Substitutions in a minibinder against a RiboL-PSP-HEPN domain-containing protein

The target is a RiboL-PSP-HEPN domain-containing protein from Actinorugispora endophytica.

Target sequence: MNHAVVLRLASEFQGFSRQLHTESLDFLKGRLLPGQPQFWTYLLVPYTKASILNTGNATAKALAEDFGLFGVLLWEKLRQTYPGQVDAWRRELNWLNKARNALAHEDYNQLVKLTADSVSIDDARARKWKTVLDELTEGIDRIVGDHFGIVFGVRPW

Starting binder, a 76-residue minibinder: ELKKLFEKAMENMDDDEREELKAAFRQYMRARKIVEELKEKEKSFTPEEREETRNFIKFFYSILANLEDKFEEVVQ

Co-folded model of the target and the binder:
Amino acid sequence: MNHAVVLRLASEFQGFSRQLHTESLDFLKGRLLPGQPQFWTYLLVPYTKASILNTGNATAKALAEDFGLFGVLLWEKLRQTYPGQVDAWRRELNWLNKARNALAHEDYNQLVKLTADSVSIDDARARKWKTVLDELTEGIDRIVGDHFGIVFGVRPW
Amino acid sequence: ELKKLFEKAMENMDDDEREELKAAFRQYMRARKIVEELKEKEKSFTPEEREETRNFIKFFYSILANLEDKFEEVVQ
Repeated sequence: MNHAVVLRLASEFQGFSRQLHTESLDFLKGRLLPGQPQFWTYLLVPYTKASILNTGNATAKALAEDFGLFGVLLWEKLRQTYPGQVDAWRRELNWLNKARNALAHEDYNQLVKLTADSVSIDDARARKWKTVLDELTEGIDRIVGDHFGIVFGVRPW
Repeated sequence: ELKKLFEKAMENMDDDEREELKAAFRQYMRARKIVEELKEKEKSFTPEEREETRNFIKFFYSILANLEDKFEEVVQ
């Protein structure tokens, strides 16, 4: 039961991250590249084919690097906006992704390691991850929208 | 050079701060490479394509400038 919830939480956050990145790219294209669509496919490879979020987990590193090409230092802005919370959010996200990978690959040694670090995959931890991901989702959405508002004078959302 | 200065600054950082700086450095290098490639490629573009390319290049120059300011603060 808890394994399925953990896998679902990780998958939903990954989906959010990819969708926000796609929406961000669509907004950027409308502001900077109003011309020929086929020409842009060529210019936008760093945001598409080379995107880290498209091929892997929504880790702190992947979020930082992919959203960084929009000009935002994501974790720095999150830490400024939510002081005292973000270090825990980042740590829990790292543990969630380790748990997701261990469960998906049936890596029992890694599951034992997580439990030894007091990261037991139980109802309480699943609820904590749900709360952390909800807060982080809201925070990322706000920071990215604010960033575009500053850069372009209009918020995309 | 710049990489050595970052390694020294990172010795006093926690793991999260180090990863944030590394991500910023990678973004700087990616943005520089993109600008260099676009400036070379735009020589063969039509006037309309060149204008849009320059809007895109200006966007990356603002990213580079902001990152350079951050790096100077970190390595002082």

All structures and binding outcomes described here are computed predictions, not measurements.

The first step makes R26V/F60K in the starting binder, the initial reference. Binder Arg26 forms a salt bridge with target Glu65, near Lys61, and binder Phe60 rests against target Tyr47. Benchmarked against the reference, the variant ranks far lower for predicted binding and is dropped. Val26 keeps no steady contact, while Lys60 hydrogen-bonds to target Tyr47 and the Leu69 backbone. Losing the salt bridge and placing a charge among hydrophobic residues could both contribute.

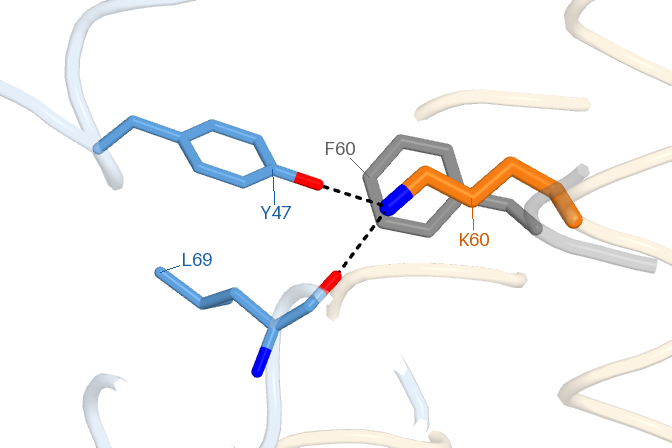
F60K beside target Tyr47 and Leu69, with the old side chain gray, the new one orange and target residues blue. In every panel, a dashed line is a polar contact in that particular model; the text goes by what most predictions agree on, which may be fewer bonds.

Step 2 makes N55Y/F56Y in the binder's third helix, where Asn55 only grazes target Leu32 and Phe56 lies against target Leu43, Leu44 and Tyr47. The pair makes for a far worse predicted binder and is discarded. The variant cannot be placed reliably on the target, so contacts offer no explanation.

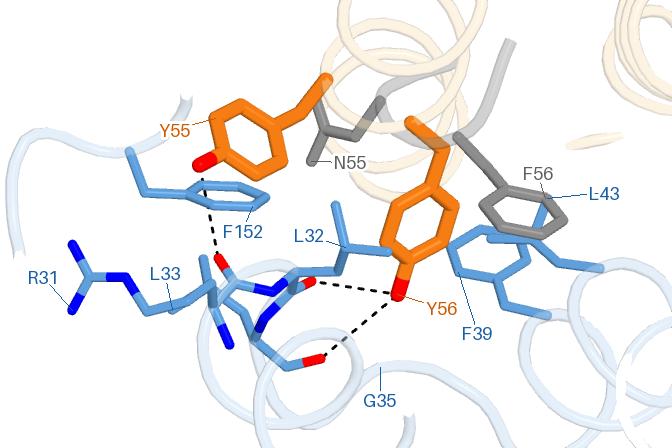
N55Y/F56Y with target Leu32, Leu33, Phe39 and Leu43.

Step 3 makes E49Q/L67Y. Binder Glu49 touches target Phe39, and binder Leu67 touches target Leu73. Once these are made, the binder is expected to grip more tightly, and it becomes the reference. Gln49 stays against Phe39 without a charge, while Tyr67 keeps Leu73 and adds a hydrogen bond to the target's Gly68 backbone. Either change could account for the gain.

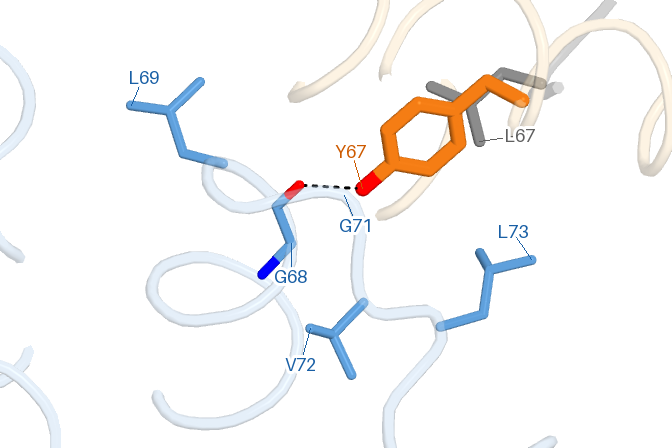
L67Y with target Gly68, Gly71 and Leu73.

Step 4 makes E52V, replacing a binder glutamate that now lies against target Gln36. The variant ranks higher than the reference for predicted binding and is carried forward. Val52 contacts target Leu33 and Phe39, and binder Phe56 regains a contact with target Tyr47 lost in step 3. A small nonpolar side chain probably suits this hydrophobic patch better than a carboxylate, which is costly to strip of water.

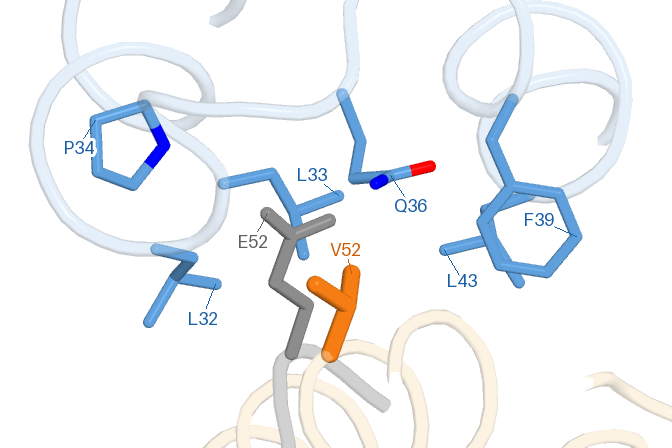
E52V with target Leu33, Gln36 and Phe39.

Step 5 makes Q27H in the binder's second helix, where Gln27 sits against target Glu65 and Gly68. This makes for a far worse binder in the prediction and is not kept. His27 adds a hydrogen bond to the Glu65 backbone and reaches target Leu69, but binder Arg30 loses its hydrogen bond to the target's Pro46 backbone. The rigid ring may fit poorly where a flexible glutamine lies comfortably.

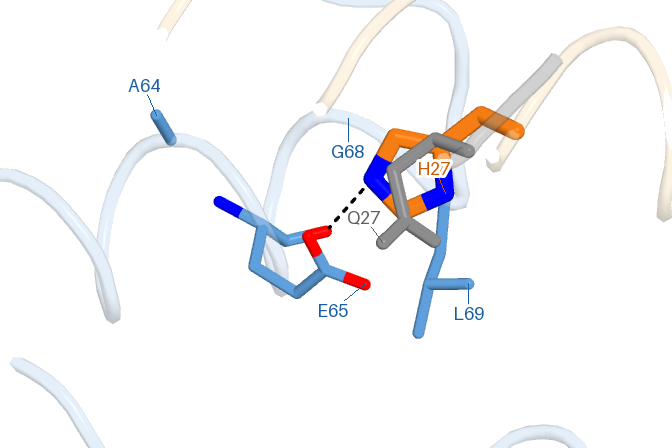
Q27H with target Glu65, Gly68 and Leu69.

Step 6 makes E17R/F56Y. Binder Glu17 has no lasting target contact, and binder Phe56 sits among target Leu32, Leu43, Leu44 and Tyr47. The modelled grip is tighter, and both substitutions enter the reference. Arg17 forms a salt bridge with target Asp87, though it also lies against the like-charged Arg79. Tyr56 preserves the ring's contacts and hydrogen-bonds to the Leu43 backbone. Credit cannot be divided, but tyrosine is evidently tolerated here, which points to N55Y or the combination as the problem in step 2.

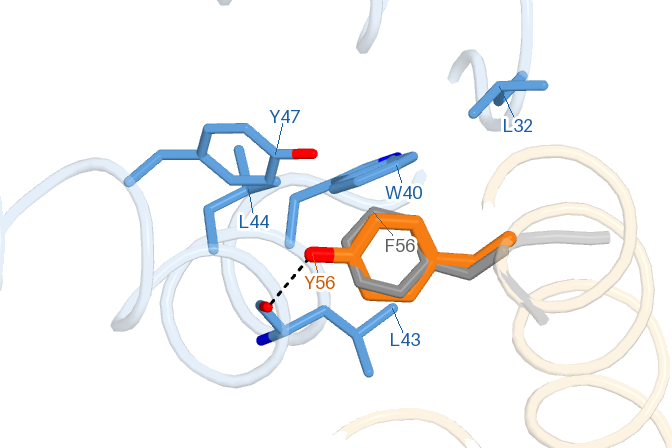
F56Y with target Leu32, Leu43, Leu44 and Tyr47.

Step 7 makes D16N. Binder Asp16 now engages target Arg90 through a salt bridge and a backbone hydrogen bond. Predicted binding ranks about level with the reference, which stays in place. Asn16 still touches Arg90 but loses both polar interactions. They may be dispensable because binder Glu19 and Glu20 also pair with that arginine.

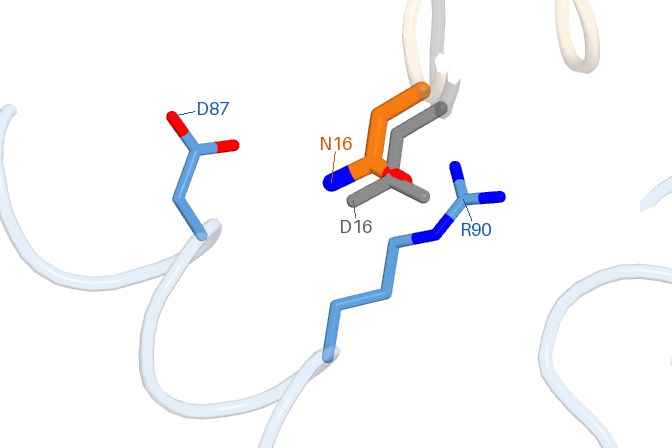
D16N with target Asp87 and Arg90.

Step 8 makes Q27H/R30N. Binder Gln27 now hydrogen-bonds to target Glu65, while binder Arg30 bonds to the target's Pro46 backbone and lies against Leu69. The result is a far worse predicted binder, which is set aside. His27 contacts Glu65, Gly68 and Leu69, but Asn30 seems too short to reach the target. Since Q27H was already damaging alone, the cost of R30N is unknown.

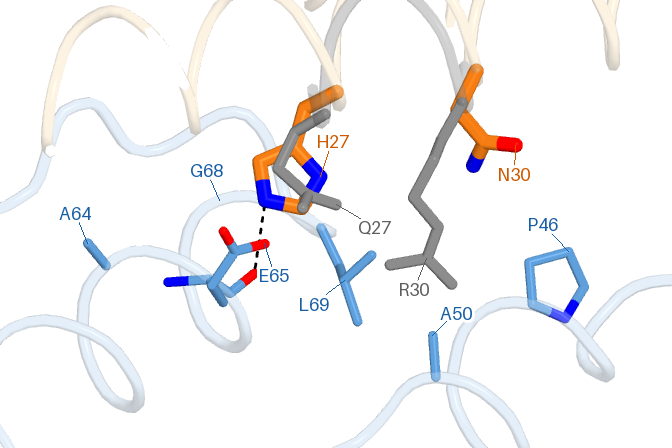
Q27H/R30N with target Pro46, Glu65, Gly68 and Leu69.

Step 9 applies Q27H alone to the current reference, again replacing the glutamine against target Glu65 and Gly68. The binder is expected to hold far more loosely, and the reference stands. His27 hydrogen-bonds to both the side chain and backbone of Glu65, yet binder Arg30 again loses its bond to target Pro46, and binder Tyr56 loses target Leu44. Extra local contacts apparently do not offset disturbance to the wider fit.

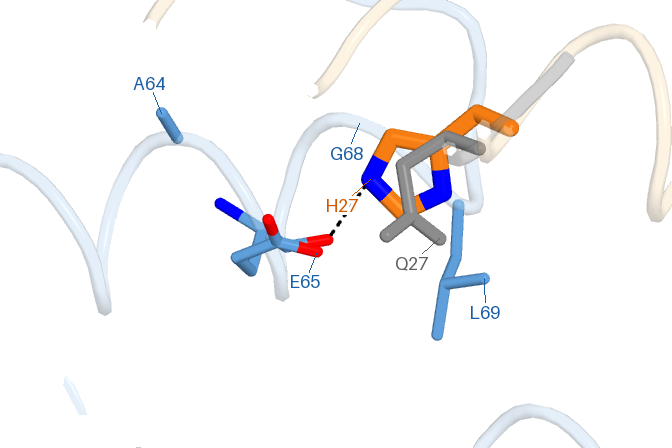
Q27H with target Ala64, Glu65, Gly68 and Leu69.

Step 10 makes E20D/K70E. Binder Glu20 rests on target Trp75 and forms salt bridges with Arg79 and Arg90; binder Lys70 touches target Leu73 and pairs with Glu76. The variant ranks below the reference for predicted binding and is dropped. Asp20 keeps the same partners, Glu70 pairs with target Lys77 instead, and binder Arg17 switches from target Asp87 to Glu76. The shorter acid may strain this charged network, although neither substitution is isolated.

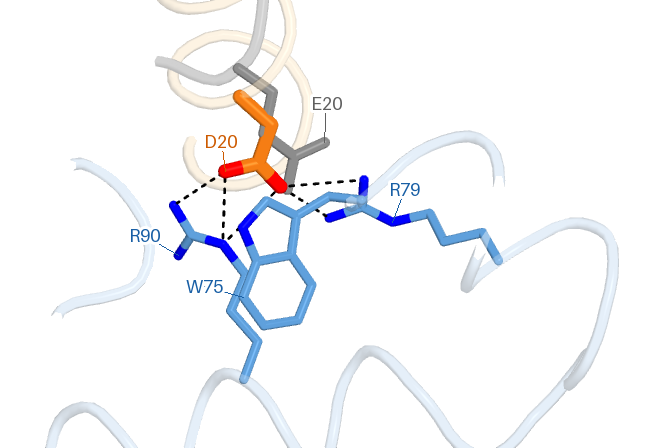
E20D with target Trp75, Arg79 and Arg90.

Step 11 makes E20F/K70N, replacing the binder's partners for target Arg79 and Arg90 and for Glu76, respectively. The computed outcome is a far worse binder, and neither is retained. Phe20 touches target Ala60, Trp75 and Arg90, and Asn70 hydrogen-bonds to target Lys77. The salt bridges at both positions disappear, as does that between binder Glu19 and Arg90. An aromatic ring is probably a poor replacement for an acid between two arginines.

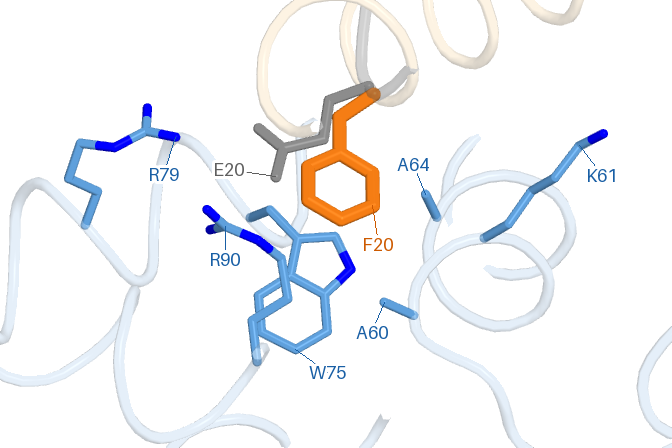
E20F with target Ala60, Trp75, Arg79 and Arg90.

Step 12 makes Q27H/Y56Q. Binder Gln27 bonds to target Glu65, and binder Tyr56 occupies the patch around target Leu43. The predicted grip is far looser, so the reference is unchanged. His27 again reaches target Leu69. Gln56 keeps target Leu32 and Leu43 but gives up Leu44, Tyr47 and the backbone hydrogen bond. Losing the ring plausibly hurts, though Q27H alone could explain the result.

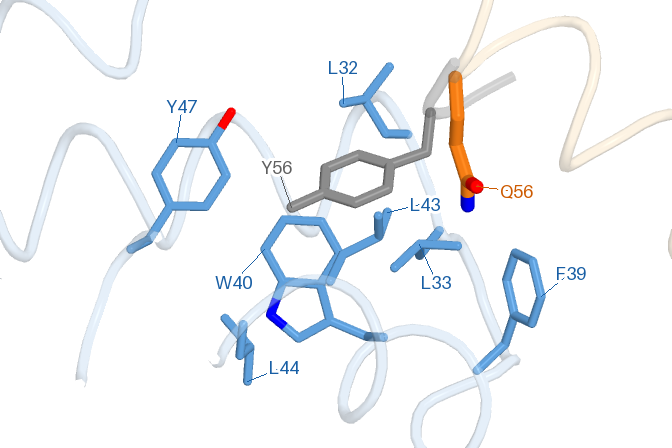
Y56Q with target Leu32, Leu43, Leu44 and Tyr47.

Step 13 makes Q49P/I63Y in the third helix, where binder Gln49 touches target Phe39 and binder Ile63 meets target Phe70 and Gly71. The variant ranks far lower for predicted binding and is discarded. Pro49 retains Phe39, and Tyr63 adds a hydrogen bond to the target's Leu69 backbone, but binder Val52 and Tyr56 lose target Phe39 and Tyr47, respectively. Proline may distort the helix, or the bulky tyrosine may displace it.

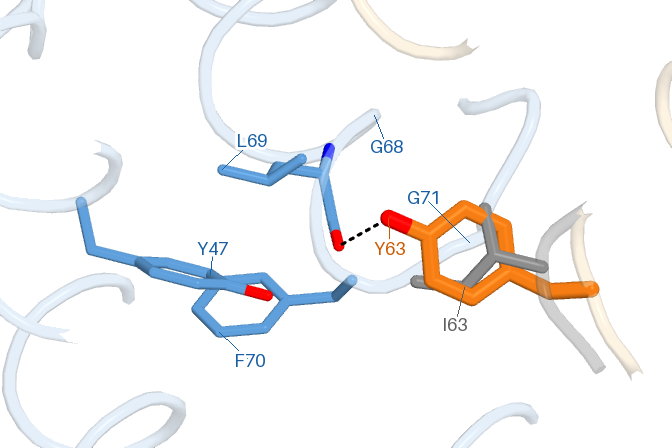
I63Y with target Leu69, Phe70 and Gly71.

Step 14 makes R26Y/Q27W, replacing the binder's salt bridge and hydrogen bond donors to target Glu65. The pair makes for a far worse predicted binder and is not kept. Tyr26 finds no stable partner, and Trp27 touches Glu65 and Leu69 without a hydrogen bond. The acidic site seems to prefer flexible polar side chains to rings.

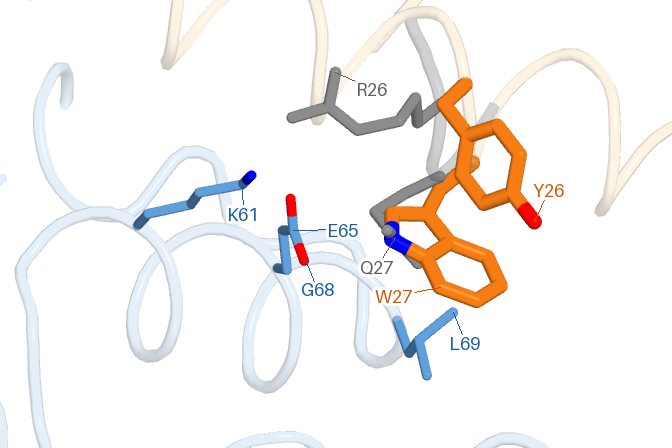
R26Y/Q27W with target Lys61, Glu65, Gly68 and Leu69.

Step 15 makes I63V/N66I. Binder Ile63 lies against target Phe70 and Gly71, and binder Asn66 hydrogen-bonds to the Gly71 backbone. With these made, the binder is expected to grip more tightly and becomes the reference. Val63 keeps the same contacts with less bulk, while Ile66 trades the hydrogen bond for contact with target Leu73. A closer nonpolar fit along this loop is a plausible cause, with the share of each substitution unknown.

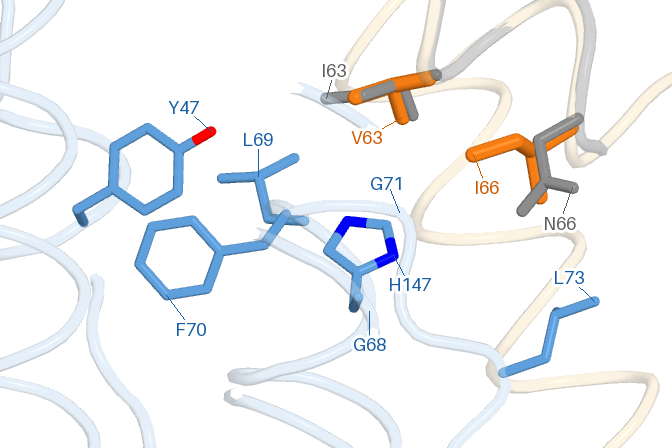
I63V/N66I with target Phe70, Gly71 and Leu73.

Step 16 makes L21Y/Q27H. Binder Leu21 has no steady contact, whereas binder Gln27 engages target Glu65 and Gly68. Predicted binding ranks far below the reference, and the variant is dropped. Tyr21 reaches target Leu73 and Glu76, His27 adopts its earlier contacts, and binder Arg17 leaves target Asp87 for Glu76. Given its effect alone, the histidine is the likely cause.

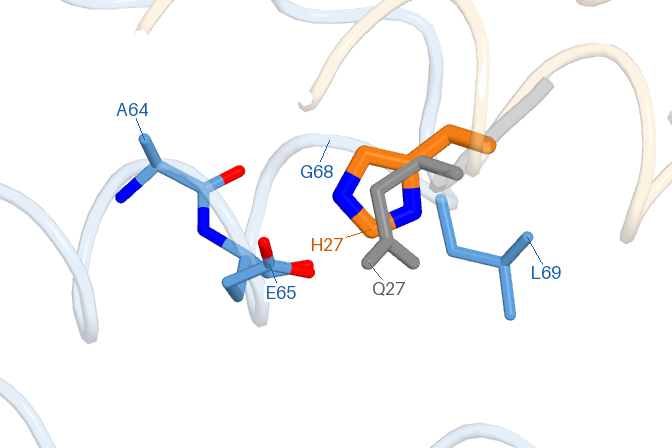
Q27H with target Ala64, Glu65, Gly68 and Leu69.

Step 17 makes L21Y/K70E, changing the binder's unengaged Leu21 and the lysine paired with target Glu76. The prediction is an essentially unchanged binder, so the reference stays. Tyr21 touches target Leu73 as binder Ile66 loses it, and Glu70 pairs with target Lys77. These exchanges may roughly cancel. The tolerance of K70E here hints that E20D contributed to the loss in step 10.

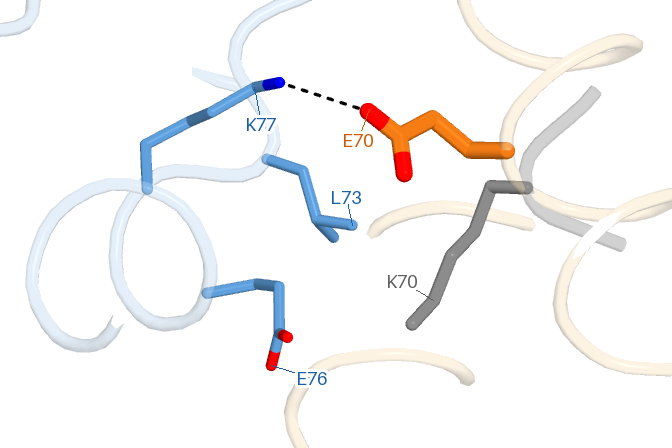
K70E with target Leu73, Glu76 and Lys77.

Step 18 makes L21Y/A23I. Binder Leu21 remains without a partner, and binder Ala23 touches target Glu65. The modelled grip is about as tight as that of the reference, which is retained. Tyr21 hydrogen-bonds to target Glu76, and Ile23 extends to target Lys61 and Ala64, while binder Glu19 and Ile66 lose Lys61 and Leu73, respectively. The new contacts appear to replace old ones with no net gain.

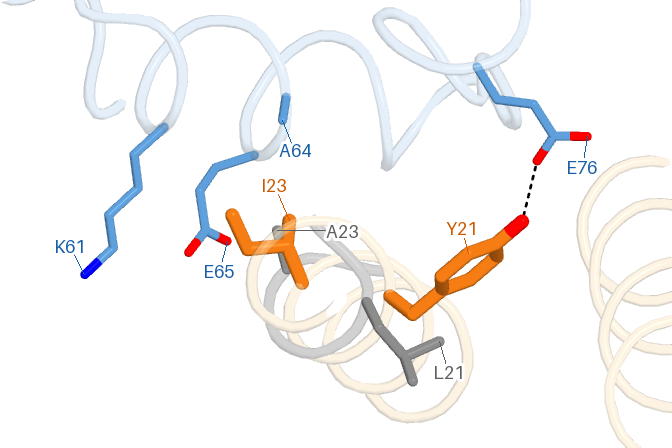
L21Y/A23I with target Lys61, Ala64, Glu65 and Glu76.

The best design is the reference from step 15, carrying E17R/E49Q/E52V/F56Y/I63V/N66I/L67Y. Its predicted binding is far better than that of the starting binder, and its interface is modelled with confidence.

Final sequence: ELKKLFEKAMENMDDDRREELKAAFRQYMRARKIVEELKEKEKSFTPEQREVTRNYIKFFYSVLAIYEDKFEEVVQ

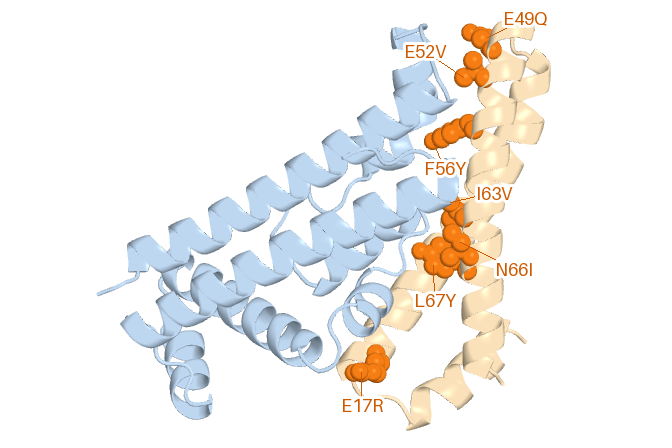
The whole final complex, with the target pale blue, the binder pale orange and side chains that differ from the start as orange spheres.

The predictions favor a largely nonpolar face on the binder's third helix. Val52, the only gain traced to a single substitution, covers target Leu33 and Phe39. Aromatic rings at binder positions 56, 59 and 60 meet the hydrophobic surface that includes target Leu28, Leu43, Tyr47 and Phe70, although position 59 was never varied. Compact Val63, nonpolar Ile66 and hydrogen-bonding Tyr67 suit the target stretch from Gly68 to Leu73.

On the second helix, the predictions favor flexible polar side chains: Gln27 and Arg26 at target Glu65, Arg30 at the Pro46 backbone, Glu20 between Arg79 and Arg90, and possibly Arg17 at Asp87. Binder positions 16, 21, 23 and 70 appear more permissive. Histidine at 27 is the clearest thing to avoid, despite its added contacts. Rings at 20, 26 or 63, tryptophan at 27, asparagine at 30, proline at 49, tyrosine at 55, glutamine at 56 and lysine at 60 are also suspect, though each was tried only alongside another substitution.